# A nanobody against a mycobacterial SMP-30/gluconolactonase/LRE family protein

We began with a nanobody that set its three CDR loops, and part of its framework, against a Mycobacterium protein of the SMP-30/gluconolactonase/LRE family. Nothing was assayed: every structure and every effect on binding was a model's prediction.

The target, possibly one domain of the protein: MFINGLAFTGEGPVGRSLLVTATLSSGLLAYAVAAPGAPSWAQARLVHTFDNGWPDGMLISPSGQAWVALTGADRIDVIDPGGECSAVLDLPAGSFPTNVCIGGAGLDELYVTAAGSQSLLRVRFDPSDPSDPSLL

The starting nanobody: EVQLVESGGGLVQPGGSLRLSCTTSTSLYGFIILGWYRQAPGKQRELVASIFFFGGIRYADSMKGRFTISRDNARNTVFLEMNNLTTEDTAVYYCNAFRLTRRSRGENYWGQGTQVTVSS

Backbone model:
Amino acid sequence: MFINGLAFTGEGPVGRSLLVTATLSSGLLAYAVAAPGAPSWAQARLVHTFDNGWPDGMLISPSGQAWVALTGADRIDVIDPGGECSAVLDLPAGSFPTNVCIGGAGLDELYVTAAGSQSLLRVRFDPSDPSDPSLL
Amino acid sequence: EVQLVESGGGLVQPGGSLRLSCTTSTSLYGFIILGWYRQAPGKQRELVASIFFFGGIRYADSMKGRFTISRDNARNTVFLEMNNLTTEDTAVYYCNAFRLTRRSRGENYWGQGTQVTVSS
Repeated sequence: MFINGLAFTGEGPVGRSLLVTATLSSGLLAYAVAAPGAPSWAQARLVHTFDNGWPDGMLISPSGQAWVALTGADRIDVIDPGGECSAVLDLPAGSFPTNVCIGGAGLDELYVTAAGSQSLLRVRFDPSDPSDPSLL
Repeated sequence: EVQLVESGGGLVQPGGSLRLSCTTSTSLYGFIILGWYRQAPGKQRELVASIFFFGGIRYADSMKGRFTISRDNARNTVFLEMNNLTTEDTAVYYCNAFRLTRRSRGENYWGQGTQVTVSS
């Protein structure tokens, strides 16, 4: 198994989990945080299995959703705490996204490392157009 | 289906204050953007203020310093505190919520609007 991205969810000792992406097995896994020793794979909970692509870097939203870069699928999948994919953000074909983070002065932009184009993509959420304040 | 219900509008004198509320039928945590827009008679709808899901806030330049947007996640409610109102703030105020979907497209949800009238 090849582990790649990692992030913690939640706050406090109860309900806190370590999320990891298992790139080669197309999985999002969760480990309970209450154990100080090294967790084993046998005790990981499978949160989500991706249909295609290679899950790599991720960020966790304030609501506990995982925004996961899928390198081979040129998109970001948004996985709810319960393990369902609730949203998809398509990226340019051939971008090969590897990681994602939030940025911008107002924390209103996603930044995506795009290994395929050897570039940094910026996805901006712009509410200033009331006729179409959608993702651009 | 997501429903947004605005309240708190009404008649107020110049220099007065109002607090608008927008209650959603679902958790606020699913939305990328929560915002307030307004439309005065004969004008296009314009942004007043927005909150992004990581907590960033944006105000239209003309509202800066007078208006405050906030959210109460436990009550699924977004607020707009409006201070030092003038007659030019007379408009219908709309709550908006935006989220991504599994079809790689956003969905916008709008309330029915609440009237704010600033008049002597």

Numbering runs sequentially along each chain, with no antibody scheme. CDR1 and CDR2 covered a largely hydrophobic target patch around Trp67, Ile102 and Phe125, with binder Arg58 forming salt bridges to target Asp108 and Asp126. The framework met the target loop carrying Pro127 and Pro130, while CDR3 ran along the target from Cys85 to Asp90. Each variant carried swaps in the binder and was compared with the best design so far, which I'll call the template.

## The CDR2 side

First came Gly56Glu, which was predicted to bind the target far more loosely. This glycine had only grazed target Gly106 and Leu107, and the variant could not be placed with confidence. Perhaps the turn needed glycine's flexibility, or had no room for a charged side chain. The template stayed.

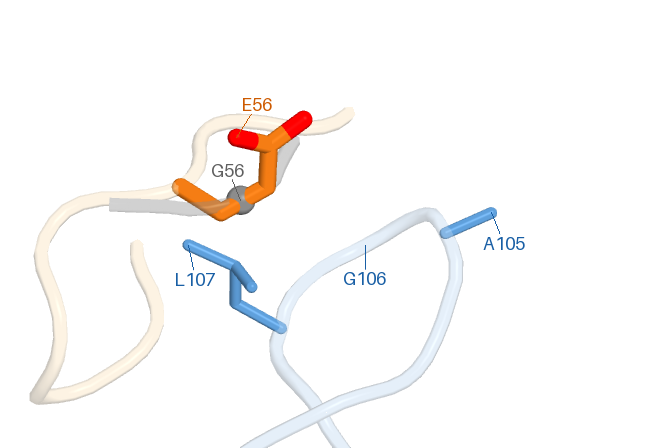
Gly56Glu beside target Gly106 and Leu107, with the old side chain gray, the new one orange and target residues blue. Dashes in these pictures mark polar contacts in a single prediction; the text follows the consensus of the predictions, so the two can differ.

Binding-wise, the Ser50Leu variant was predicted to be impaired. Serine had rested against target Pro127, and leucine may have been too long for that space. With no reliable pose to inspect, that remained a guess, and the swap was dropped.

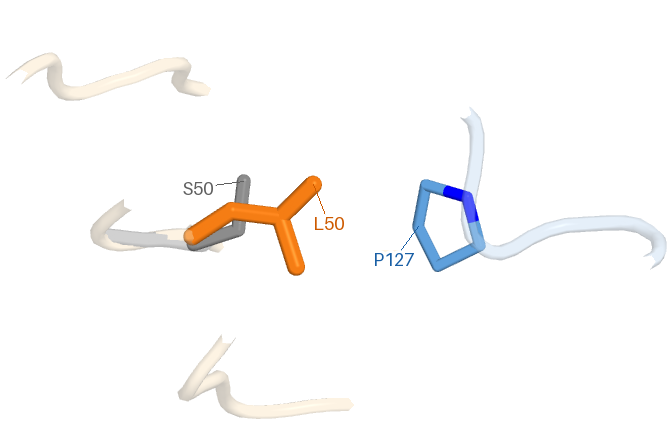
Ser50Leu beside target Pro127.

## Across the three loops

The binder was next altered by Phe53Val/Phe98Trp, and its predicted grip tightened greatly. In CDR2, Phe53 had packed against target Ser61, Trp67 and Ile102, whereas valine only brushed the surface. In CDR3, the larger tryptophan kept target Pro133 and traded Leu135 for Phe125 and Pro127. The pose shifted, bringing binder Phe54 onto target Trp67. A broad ring suits proline-rich surfaces, but either swap could have driven the gain. This became the template.

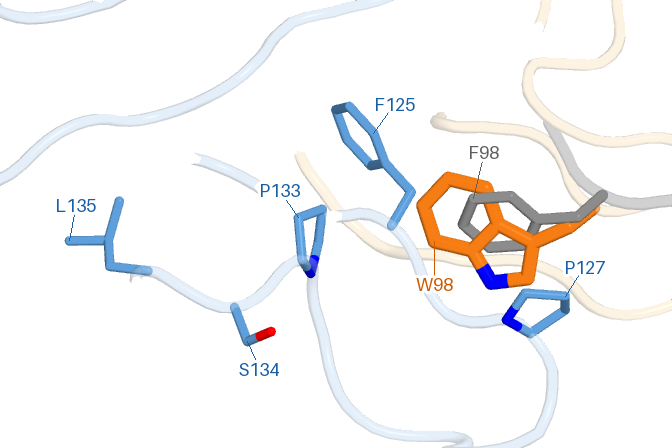
Phe98Trp with target Phe125, Pro127, Pro133 and Leu135.

With Tyr29Asp, in CDR1, the binder was predicted to hold the target more tightly. Both side chains lay against target Ser63, so the contacts did not explain the gain. A small polar residue may simply have suited this polar edge. Asp29 was carried forward.

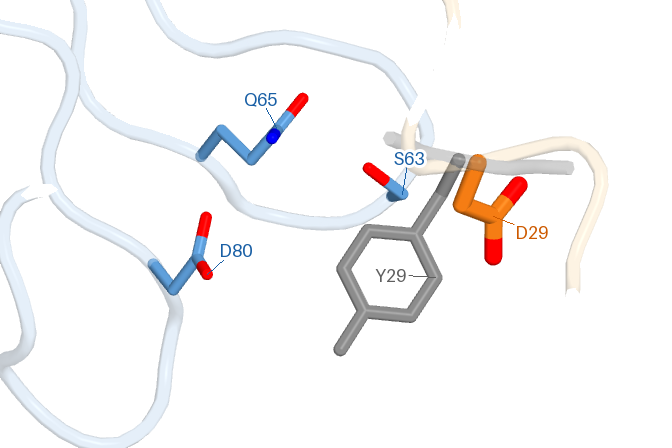
Tyr29Asp near target Ser63, Gln65 and Asp80.

For Arg102Trp, predicted binding was severely impaired. The CDR3 arginine had lain along target Cys85 and Ser86, but tryptophan moved to Val88. Binder Leu100 and Ser104 each lost a contact with that valine, suggesting that the ring displaced its neighbors. Binder Arg103 gained a salt bridge to target Asp90, yet the variant was set aside.

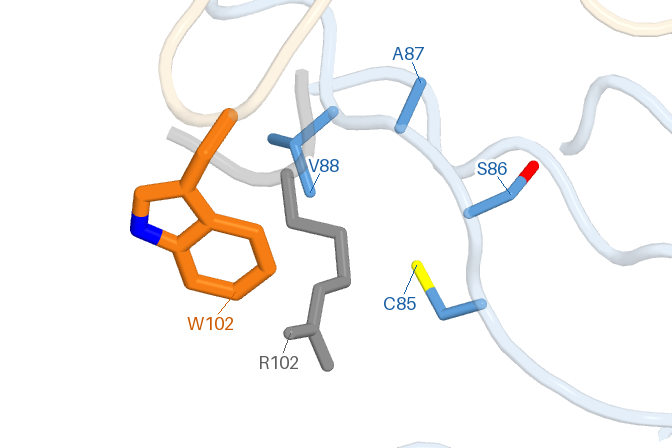
Arg102Trp along target Cys85 to Val88.

Altering CDR2 by Phe52Trp/Arg58Tyr loosened the modelled grip. Tryptophan kept target Asp108 and Phe125 and exchanged Leu110 for Ile102 and Leu107. Tyrosine gave up arginine's salt bridge to target Asp108 and found no lasting partner. Losing that charge was a plausible cost, though the swaps were not separated. Neither was kept.

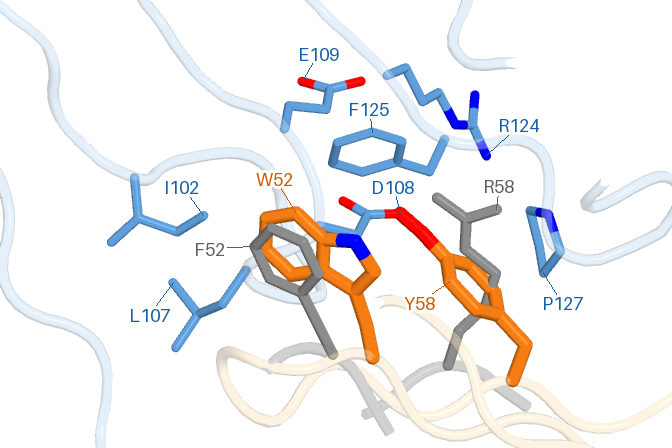
Phe52Trp/Arg58Tyr around target Ile102, Leu107, Asp108 and Phe125.

The Asp29Ser/Leu100Val variant was expected to bind much more loosely. Position 29 traded packing on target Ser63 for a backbone hydrogen bond to Gln65. In CDR3, the shorter valine kept target Val88 and Leu89 but lost Ala87, and binder Thr101 lost its backbone hydrogen bond to Val88. The loop may have sat less well on that strand. The template stood.

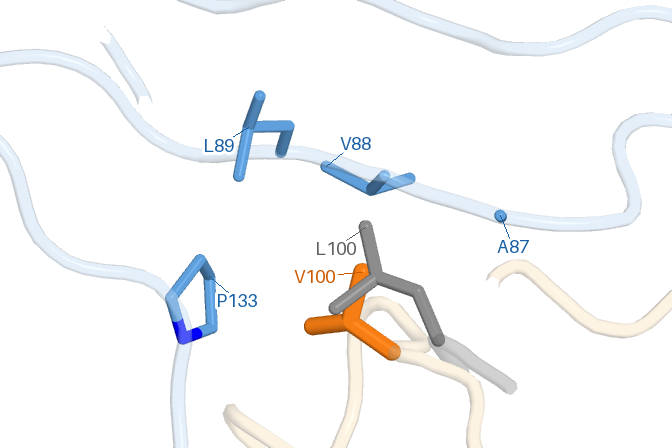
Leu100Val against target Ala87, Val88 and Leu89.

In the model, binding by Ile32Phe/Phe52His was impaired. Phe32 met the same target residues as isoleucine, Trp67 and Phe125. His52 kept target Asp108 but lost Leu110 and Phe125, as a smaller, more polar ring might on a greasy patch. Either swap could have been responsible, and both were dropped.

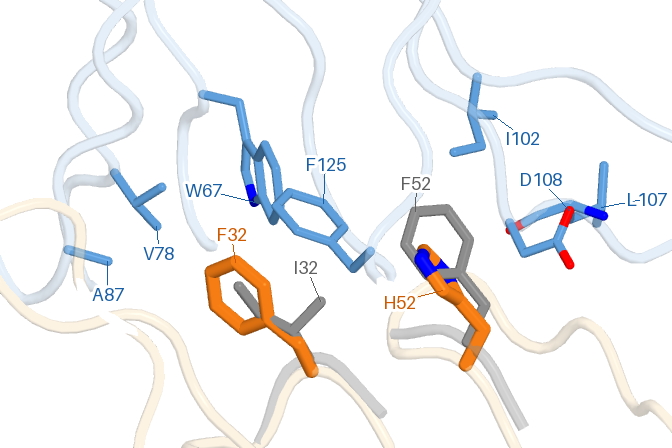
Ile32Phe/Phe52His near target Trp67, Asp108 and Phe125.

## The proline-rich loop and the Trp67 patch

Then the binder was altered by Ser50Val/Gly106Ile, and its computed grip tightened. Neither position had a stable contact in the template. Now Val50 packed against target Pro127, and Ile106, in CDR3, reached target Pro133 and Leu135. Framework Tyr37 also regained its hold on target Pro127 and Pro130. Both swaps put hydrophobic side chains against hydrophobic surface, and compact valine may have fitted where leucine had not. The pair entered the template together.

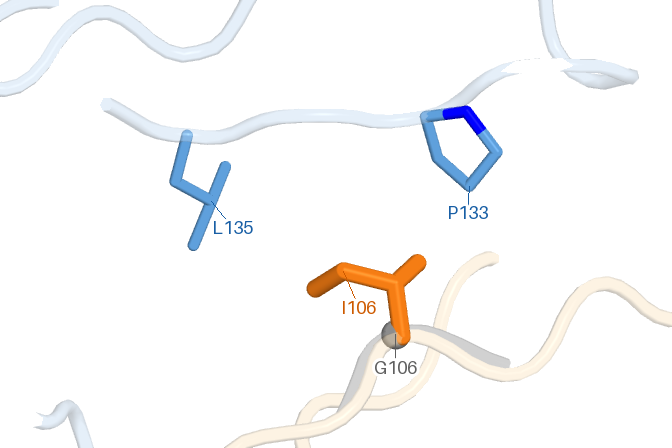
Gly106Ile beside target Pro133 and Leu135.

With Asp29Phe/Val53Leu, we got a looser predicted binder. Phe29 still touched target Ser63 but lacked the backbone hydrogen bond that Asp29 now made to Gln65. Leu53 kept target Trp67 while exchanging Phe125 for Ser61. Both positions may prefer smaller residues, as the earlier swaps had suggested. The template was unchanged.

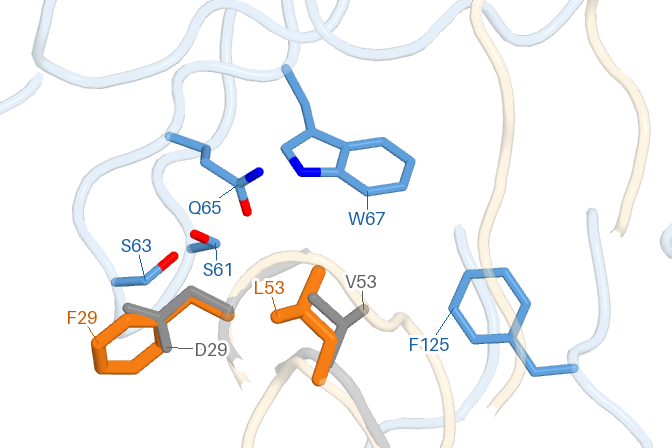
Asp29Phe/Val53Leu near target Ser61, Ser63, Gln65, Trp67 and Phe125.

## CDR3 along the Val88 strand

Binding-wise, Leu100Val/Ile106Asn was predicted to be heavily impaired. Val100 made a backbone hydrogen bond to target Val88 but lost Ala87 and Leu89. Polar Asn106 left target Pro133 and Leu135 for Ser131. Two hydrophobic contact areas thus shrank at once, which probably explained the fall. We kept the template.

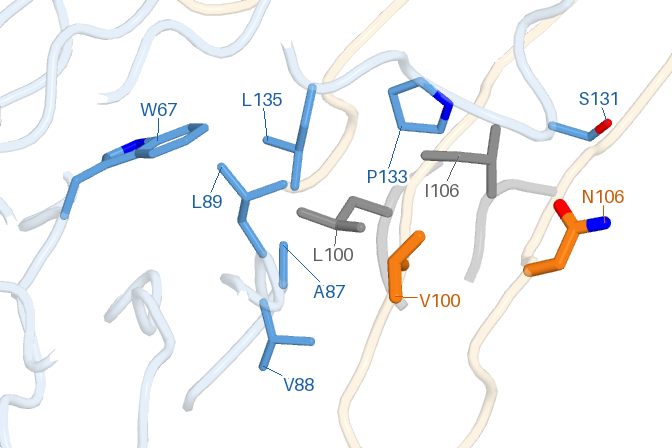
Leu100Val/Ile106Asn with target Ala87 to Leu89, Ser131, Pro133 and Leu135.

Changing the binder by Leu100Asn alone greatly loosened its predicted grip. Asparagine hydrogen-bonded to the backbone of target Val88 but gave up leucine's packing across Ala87, Val88 and Leu89. The two side chains are similar in size, so this pointed to a need for hydrophobic character. Leucine stayed.

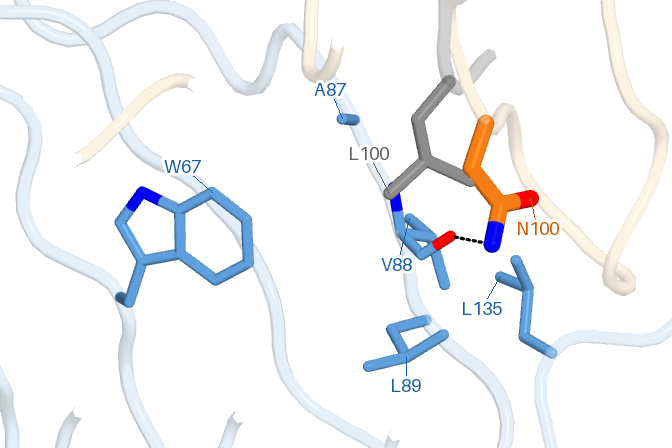
Leu100Asn beside target Trp67 and Ala87 to Leu89.

The Ile33Leu/Ser104Met variant was modelled as binding far more loosely. Position 33, in CDR1, touched target Pro127 either way. Ser104 had hydrogen-bonded to the backbone of target Val88 and Asp90 while nestling against Leu89, whereas methionine retained only packing on Asp90. Those lost bonds were the likelier cause, and the pair was discarded.

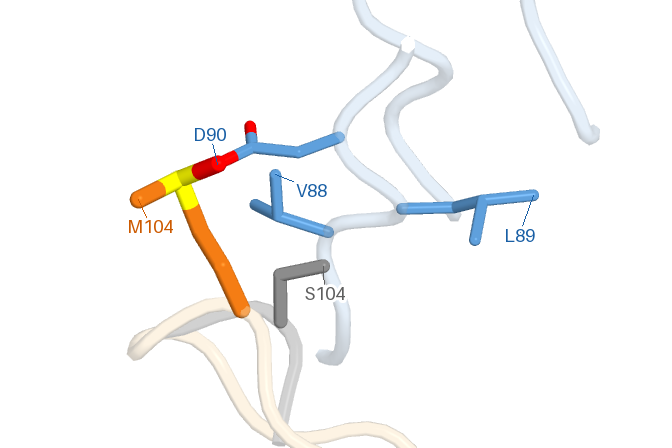
Ser104Met against target Val88, Leu89 and Asp90.

For Asn96Asp/Ser104Tyr, computed binding was sharply impaired. Position 96 only skimmed target Pro130 before and after. Tyr104 packed against target Leu89, Asp90 and Leu135, but serine's hydrogen bonds vanished, along with the one from binder Thr101 to target Val88. Bulk may have pushed the backbones apart, though the added charge could also have mattered. Neither swap was retained.

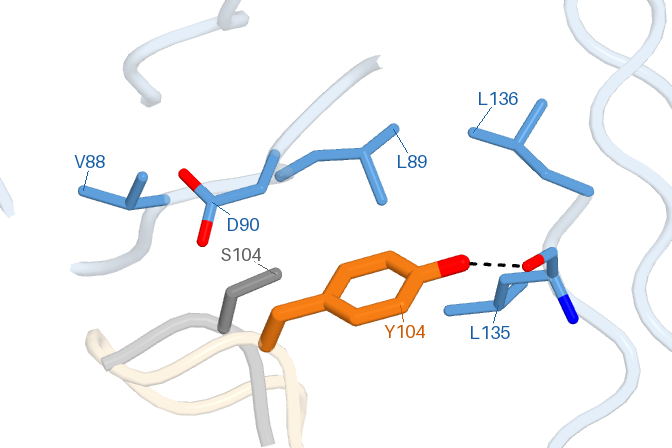
Ser104Tyr with target Val88 to Asp90 and Leu135.

## The aromatic contacts of CDR2 and CDR3

The binder was altered by Phe54Tyr/Asn96Asp, and its expected grip loosened greatly. Tyr54 kept target Trp67, Ile102 and Leu110 and gained Phe125, but lost Leu59 and Ser61. Its hydroxyl may have been unwelcome in that hydrophobic pocket. Asp96 made no lasting contact, but it had now appeared in two poor variants, so tyrosine could not take all the blame. The template held.

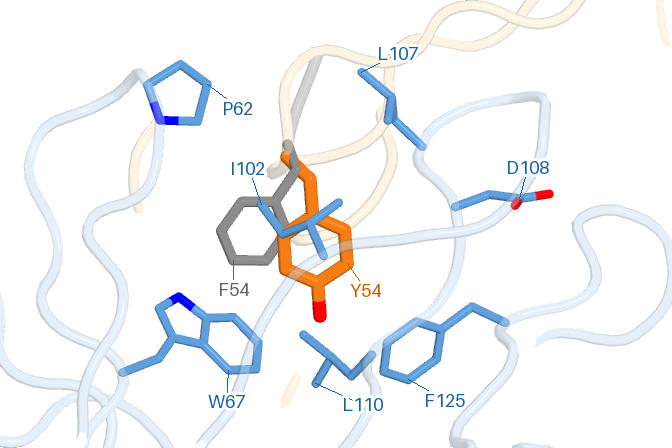
Phe54Tyr among target Trp67, Ile102, Leu110 and Phe125.

Asp29Tyr/Trp98Phe restored two starting residues and was predicted to bind more loosely. Tyr29 matched aspartate's contacts with target Ser63 and Gln65. Phe98 kept target Pro130 and Pro133 but lost Pro127 and Asp129. Tryptophan's wider reach probably helped, although position 29 alone had shifted the prediction before. Both swaps were dropped.

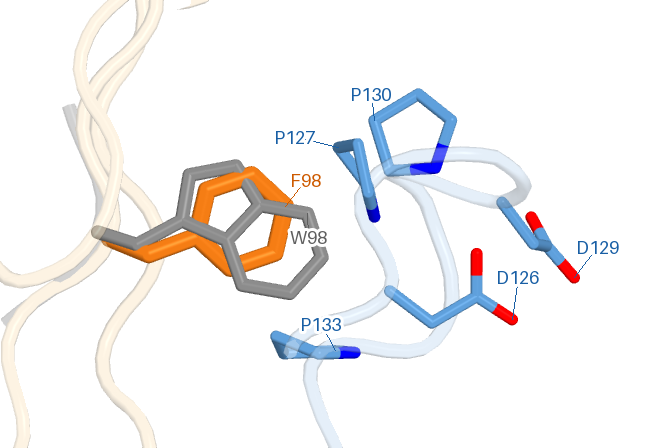
Trp98Phe against target Pro127, Asp129, Pro130 and Pro133.

## The whole interface

The best design carried Tyr29Asp/Ser50Val/Phe53Val/Phe98Trp/Gly106Ile. It was predicted to bind far better than the start, with a confidently modelled interface.

Its sequence: EVQLVESGGGLVQPGGSLRLSCTTSTSLDGFIILGWYRQAPGKQRELVAVIFVFGGIRYADSMKGRFTISRDNARNTVFLEMNNLTTEDTAVYYCNAWRLTRRSRIENYWGQGTQVTVSS

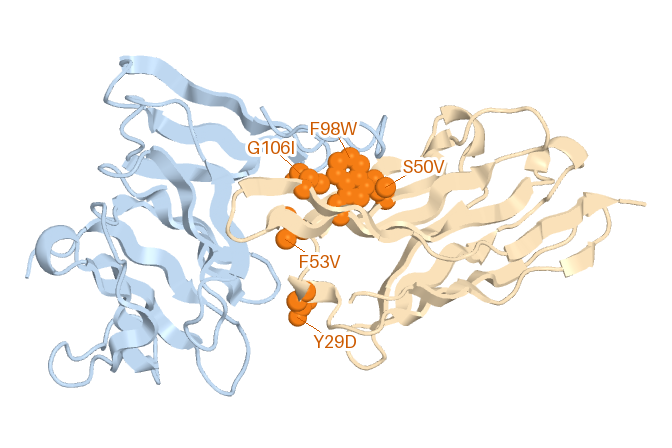
The final complex, with the target pale blue, the binder pale orange and side chains that differ from the start as orange spheres.

So what did this target want? Along its Val88 strand, the predictions favored hydrophobic Leu100, Arg102 over tryptophan, and a small, hydrogen-bonding Ser104, with Thr101 pairing backbone to backbone. On its proline-rich loop, they favored a broad Trp98 with compact hydrophobic Val50 and Ile106. Over its patch around Trp67 and Phe125, they favored Ile32, a small Val53 and plain phenyl rings at binder positions 52 and 54, with Arg58 facing target Asp108 and Asp126. At the Ser63 edge, Asp29 was preferred to an aromatic ring. Many of these preferences came from paired swaps and are correspondingly less certain.

The predictions argued against glutamate at binder position 56, leucine at 50, shorter or polar residues at 100, bulk at 104 and, tentatively, aspartate at 96. Above all, they favored adding hydrophobic packing while keeping CDR3 paired with the target's strand.